# Side-chain changes in a minibinder against AdaA

The target is the bacterial bifunctional transcriptional activator/DNA repair enzyme AdaA.

Target sequence: MTLEEMWKAVSENNASYDGIFFYAVKSTGIYCRPSCKSKTPKRENVCFFNTAEQARAEGFRPCKRCRSDLLDYKPIKEIAEKVKRRLGDSFRKSCKLNRELRQLGISQRRMAEIFKGEYGITLSKYMSNLRLKEAKRLLSDTNDEIINIAYSVGFDRLSSFYRFFKNGTGLPPAAYRKECRK

Starting binder sequence: PSKEERLRMGRRRYRELKRMGDKAEAGRQLEKLEDALHNLFDEAAGDPELQHEINMLHLKVIELMLEIEDAAQ

Structure prediction before any mutation:
């Protein structure tokens, strides 16, 4: 996260960032969670830490009002891995990505930033890769009808699956299957 | 018309569109045919032989749609 992003979260008392970073107020010697309801400090008096331990190492003490000492630290990597598992579990369903992400309690924008920062590709691209891999496996390993393969990997329309597969492999599904059987 | 008649009509329509000179118009009409075949497949639930025949035509329609789209790029 940039310093600007962290400052915006503090200015907005955004609880979605609780456990991800901490801010400390130089004039009071206190470190707080982003959602702290105390008076918003002047920007020039604020510094940021990734962990409560780092803030304590610099001599700051926890805020008794927001109890920043009681937060469960949620490293960005754990959040990204949780998202990745949810996508792996749900890509076969015709579920909207939004519904799965809302269950994690963080905004789509922030989730996309975290996931892309950790894995180097977008959530949508990652889900597409999972769907393509499974479609290839079913085409090569089974005699299932192409329309049923499309449904089983999360498409509700054969034409959408056909475009997706051709764009991802360079071949229509029927031609791909034929090439696998040579 | 029966589901079998609609499939026969769909096959005839596919052949007409395949030889149509105006490829942009053929593409638009193929989209309508694709939609009709999608619905006909769902309506033929419980008749796997008919569903298979619908799916065979449906795939041909989609392939021609994509060929026209690729040529337009």
């Amino acid at each position: 996260m940039t310093l600007e992003e962290m400052w915006k979260a503090v200015s907005e008392n955004n609880a979605s960032y609780d456990g991800i970073f901490f801010y400390a107020v130089k004039s009071t010697g206190i470190y707080c969670r982003p959602s702290c309801k105390s008076k918003t400090p002047k920007r020039e008096n604020v510094c940021f830490f990734n962990t409560a331990e780092q803030a304590r190492a610099e001599g700051f003490r926890p805020c008794k009002r927001c109890r920043s000492d009681l937060l469960d630290y949620k490293p960005i990597k754990e959040i990204a891995e949780k998202v990745k598992r949810r996508l792996g579990d749900s890509f076969r369903k015709s579920c909207k990505l939004n519904r799965e992400l809302r269950q994690l309690g963080i905004s789509q924008r922030r989730m996309a930033e975290i996931f892309k920062g950790e894995y180097g590709i977008t959530l949508s691209k990652y889900m597409s890769n999972l769907r393509l891999k499974e479609a290839k496996r079913l085409l090569s390993d089974t005699n299932d009808e192409i329309i049923n393969i499309a449904y089983s990997v999360g498409f509700d329309r054969l034409s959408s699956f056909y475009r997706f597969f051709k764009n991802g492999t360079g071949l229509p599904p029927a031609a791909y299957r034929k090439e696998c059987r040579k | 018309p029966s589901k079998e008649e609609r499939l026969r009509m769909g096959r005839r329509r596919y052949r007409e569109l395949k030889r149509m000179g105006d490829k942009a118009e053929a593409g638009r009409q193929l989209e309508k045919l694709e939609d009709a075949l999608h619905n006909l497949f769902d309506e033929a639930a419980g008749d796997p032989e008919l569903q298979h025949e619908i799916n065979m035509l449906h795939l041909k329609v989609i392939e021609l749609m994509l060929e026209i789209e690729d040529a337009a790029q």

All structures and effects on binding described here were predicted by computer, and none was measured in a laboratory.

## E to Q at position 34

In the starting design, the first baseline, binder residue E34 on helix 2 formed a salt bridge with the target's R157 and rested against its S159. Changing it to Q was predicted to diminish binding sharply, and the baseline stayed.

The variant could not be placed reliably on the target, so its contacts were unknown. Q is about the size of E but neutral, which suggests that negative charge mattered here.

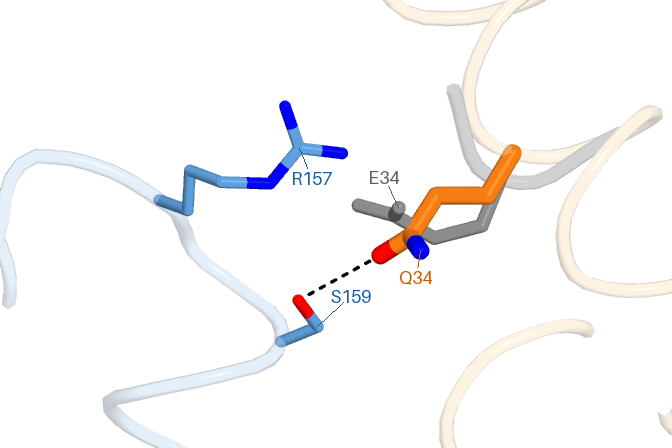
E to Q at position 34, with the old side chain in gray, the new one in orange, and target residues R157 and S159 in blue. Here and below, any dashes link polar atoms that lie close in one sampled model; the discussion ignores those that don't recur across predictions.

## I to S at position 62

The binder's I62, on helix 3, nestled against target residues L158, S159 and Y162. With S in its place, the variant came out far behind in the prediction and was set aside.

Again, no trustworthy bound arrangement emerged. Small, polar S probably could not cover the hydrophobic surface that the branched I had buried.

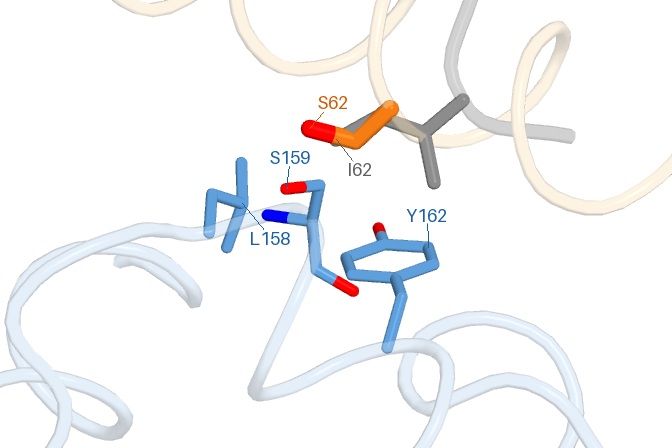
I to S at position 62, beside target residues L158, S159 and Y162.

## F to Y at position 41

This change added a hydroxyl to the binder's F41, a helix 2 residue that leaned on the target's I147. The variant was expected to be a stronger binder and became the baseline.

Y41 still lay against target I147, so the contacts did not explain the gain. A more polar ring may have suited a partly exposed spot.

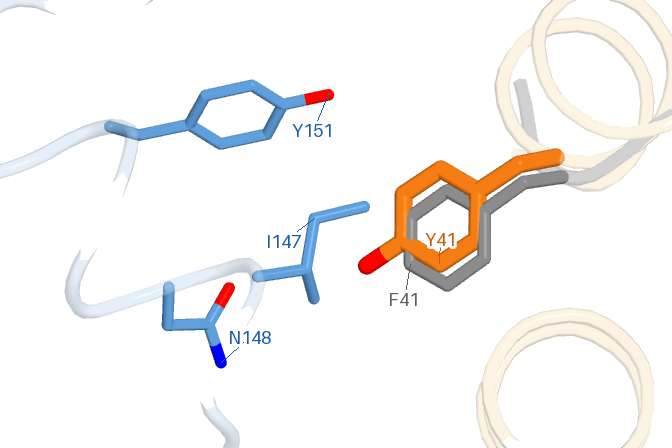
F to Y at position 41, near target residues I147, N148 and Y151.

## E to D at position 34 and D to K at position 42

Two changes came together on helix 2. In the baseline, the binder's E34 paired with target R157 and both touched and hydrogen-bonded to target S159, while its D42 only grazed target Y151. The combination was predicted to boost binding, and both changes were carried forward.

The shorter D34 kept the hydrogen bond but showed no salt bridge in this structure, and K42 made no lasting contact. Elsewhere, binder E31 gained a salt bridge with target R163, and binder E63 lost its hydrogen bond to target Y162. Neither change was tried alone, so neither can take the credit.

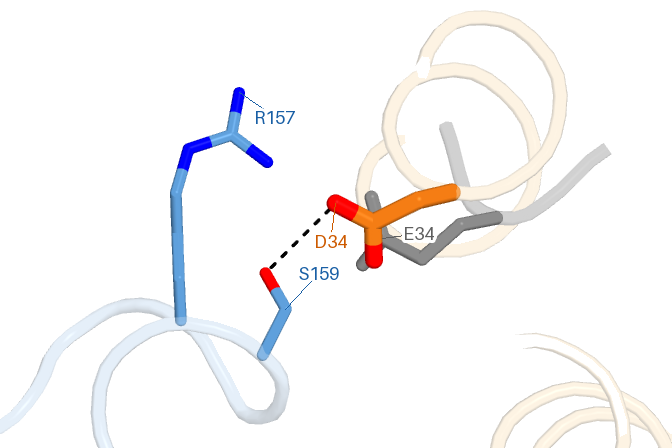
E to D at position 34, with target residues R157 and S159.

## H to N at position 38

On helix 2, the binder's H38 lay against the target's R157. Replacing it with N gave what was expected to be a weaker binder, so H38 stayed.

N38 still touched the same residue. The smaller amide may have offered the long target side chain less surface than the ring had, though the contacts alone did not show why it fared worse.

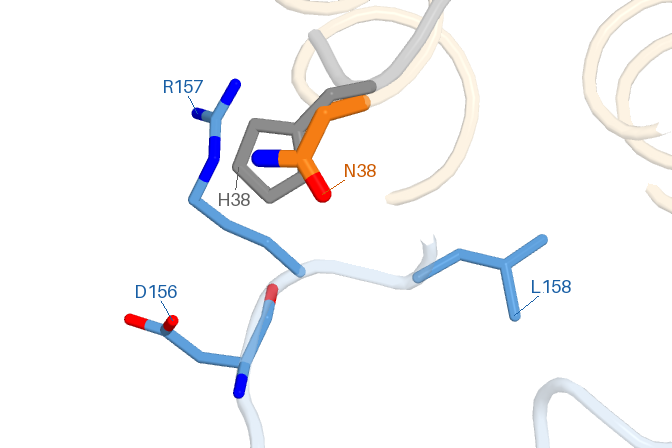
H to N at position 38, alongside target residues D156, R157 and L158.

## Y to M at position 41

The binder's Y41, by now resting on both I147 and Y151 of the target, was changed to M. The variant came out about level in the prediction, and the baseline kept Y.

M41 reached only target I147, and binder H52 lost its hydrogen bond to target E145. Apparently an aromatic ring was not essential, and a flexible hydrophobic chain could serve as well.

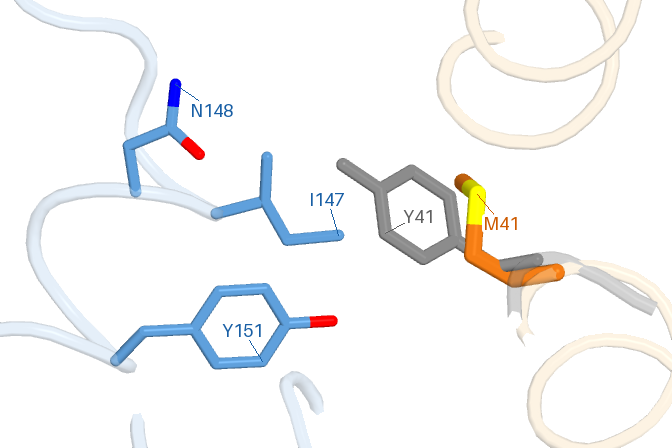
Y to M at position 41, near target residues I147, N148 and Y151.

## D to L at position 34

Here L replaced the binder's D34, which had hydrogen-bonded to the target's S159. This was predicted to diminish binding greatly, and D34 was retained.

L34 merely brushed target S159 and had no side-chain group able to bond with it. Since neutral but polar Q had also fared badly, the likeliest reading is that this position needs an acid near the target's positive R157.

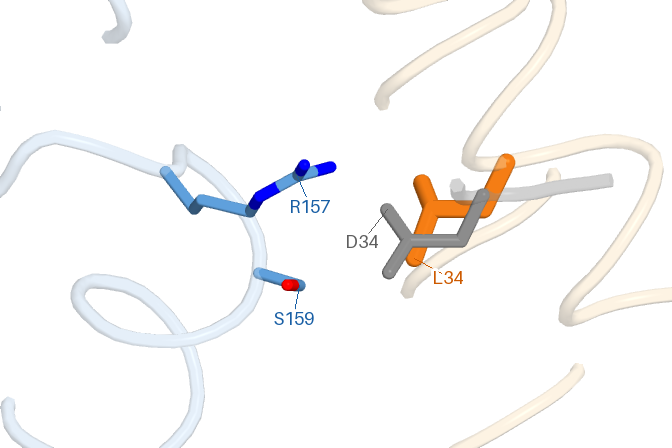
D to L at position 34, with target residues R157 and S159.

## E to W at position 69

Near the end of helix 3, the binder's E69 formed a salt bridge with the target's R163. A variant with W there was expected to be a much weaker binder and was dropped.

W69 made only glancing contact with target R163, which also lost its salt bridge with binder E31. The cause could have been the missing charge, the bulky ring or both.

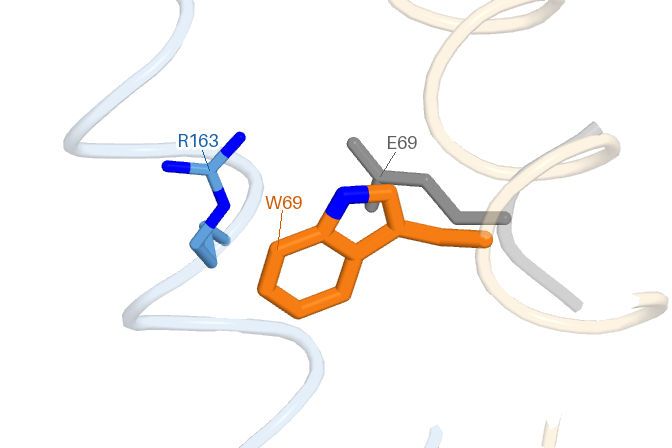
E to W at position 69, next to target residue R163.

## D to Y at position 35 and L to D at position 66

This variant removed an acid from helix 2 and added one to helix 3. Beforehand, binder D35 had a salt bridge with target R157, and binder L66 sat against target Y162. Predicted binding hardly moved, and neither change was kept.

Y35 scarcely reached target R157, while D66 touched target Y162 and K166 and formed a salt bridge with the latter. Binder E31 lost its bridge to target R163, and binder L59 came away from target Y162. Gains and losses may have cancelled, or each change may have mattered little.

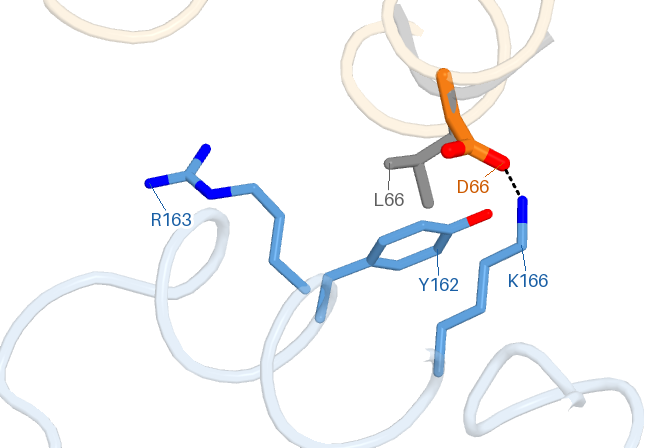
L to D at position 66, among target residues Y162, R163 and K166.

## D to T at position 35

The binder's D35, salt-bridged to the target's R157, was next changed alone, to T. The prediction put this variant roughly even with the baseline, which stayed in place.

T35 hydrogen-bonded to the same target residue. A neutral polar contact seemed sufficient here, unlike at neighbouring position 34.

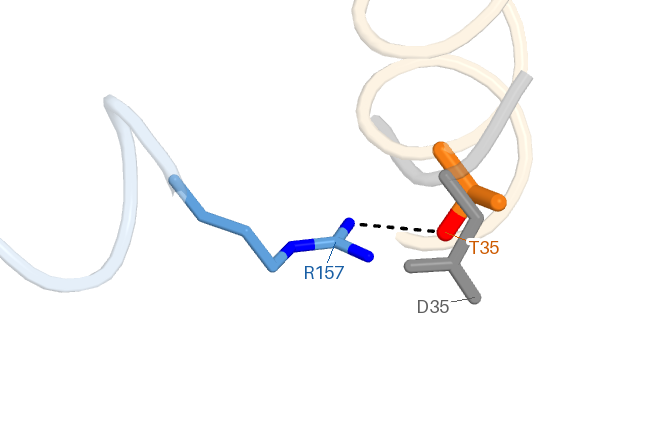
D to T at position 35, beside target residue R157.

## E to K at position 31

This change reversed the charge of the binder's E31, a helix 2 residue paired with the target's R163. The variant was expected to bind about as well as the baseline and was not adopted.

K31 found no stable partner on the target. The lost salt bridge was probably worth little, as is common for charge pairs exposed to water.

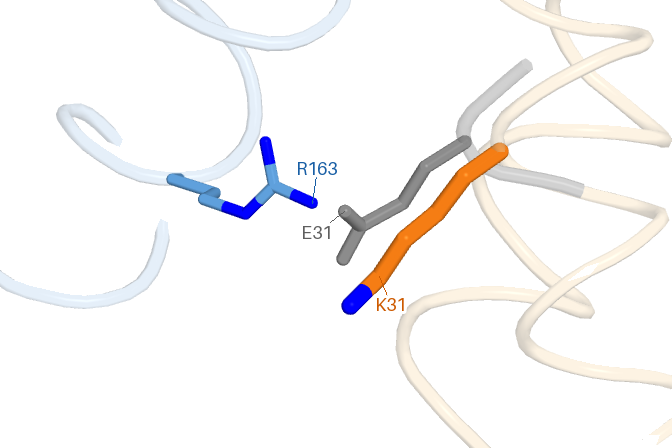
E to K at position 31, with target residue R163.

## L to E at position 59

The binder's L59, on helix 3, made hydrophobic contact with the target's L158 and Y162. With negatively charged E there, the variant came out ahead in the prediction and became the baseline.

E59 lay against target I146 instead, and the bridge between binder E31 and target R163 disappeared. These contacts offered no clear reason for the gain. Perhaps the carbon stem of E supplied enough packing while its charged tip stayed in water.

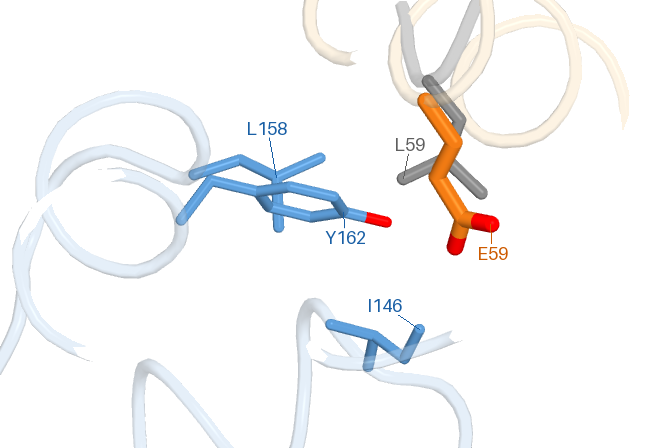
L to E at position 59, near target residues I146, L158 and Y162.

## L to W at position 66

The binder's L66, which rested on the target's Y162, was enlarged to W. The change was predicted to diminish binding, so L66 remained.

W66 lay against target R163 and K166 rather than Y162. The ring was perhaps too large for the original spot, whereas the smaller D had kept that contact in the earlier paired change.

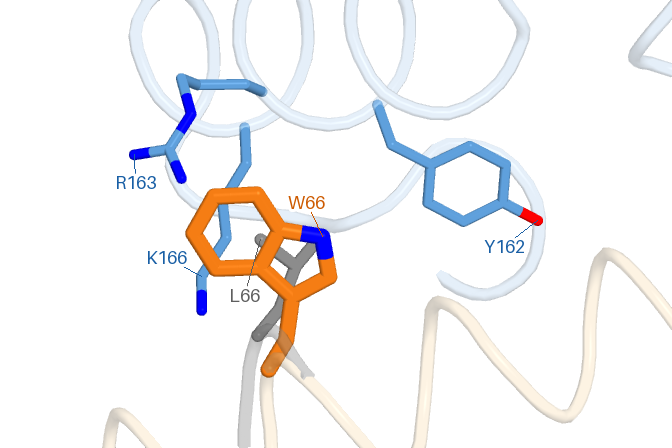
L to W at position 66, among target residues Y162, R163 and K166.

## E to K at position 63

Another charge reversal put K in place of the binder's E63, which touched the target's Y162 from helix 3. Expected binding was essentially unchanged, and the baseline held.

K63 had no persistent contact with the target, while binder E31 regained its bridge to target R163. The contact made by E63 appeared dispensable.

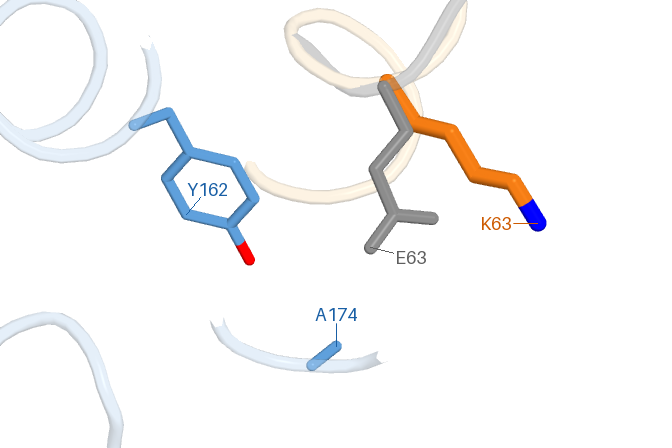
E to K at position 63, with target residues Y162 and A174.

## E to A at position 31 and E to D at position 69

Both changes lay near the target's R163, which binder E31 only skimmed and binder E69 held in a salt bridge. The variant finished about even in the prediction and was not carried forward.

A31 made no regular contact, and D69 only just reached target R163. Losing the bridge at so little cost suggests that W at position 69 had suffered from its bulk or its lack of negative charge, although D was never tried alone.

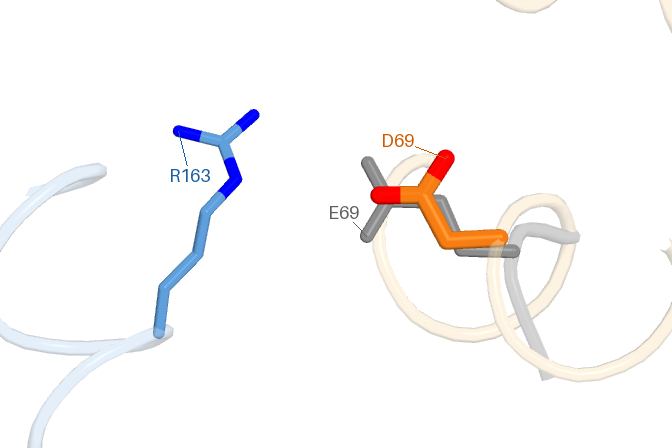
E to D at position 69, next to target residue R163.

## The final design and what AdaA wants from a binder

The best design overall was the variant that introduced E59, which also carried D34, Y41 and K42. It was expected to be a far stronger binder than the start, and its interface was predicted with confidence.

Final binder sequence: PSKEERLRMGRRRYRELKRMGDKAEAGRQLEKLDDALHNLYKEAAGDPELQHEINMLHEKVIELMLEIEDAAQ

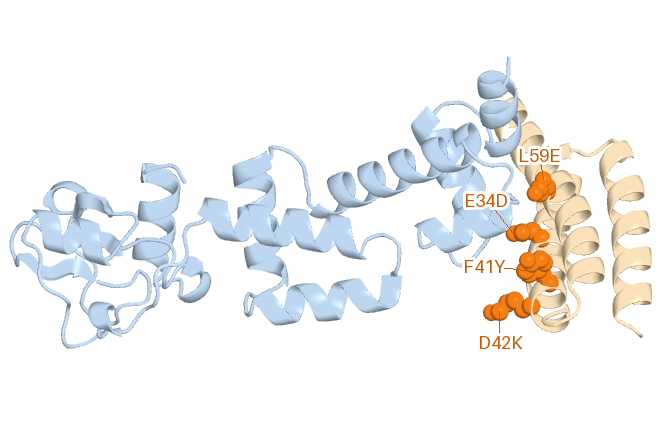
The whole final complex, with the target in pale blue, the binder in pale orange and the side chains that differ from the start as orange spheres.

On binder helix 2, the predictions favored an acid at position 34, where the final D engaged target R157 through a salt bridge and target S159 through a hydrogen bond. They preferred H to N at position 38, also against target R157. At position 41, beside target I147, Y did better than F, and M did about as well as Y.

On helix 3, they favored hydrophobic I at position 62 against target L158, S159 and Y162, along with E over L at position 59. A modest side chain such as L suited position 66, and an acid suited position 69 near target R163. Binder residues H52, N55, H58 and D70 contacted target E145, I147, L158 and K166 respectively, but were never varied.

Binder positions 31, 35 and 63 tolerated the changes tried, so not every salt bridge or contact needed preserving. What the predictions argued against most strongly was a neutral residue at position 34, a small polar one at 62 and bulky W at 69, with a lesser penalty for W at 66.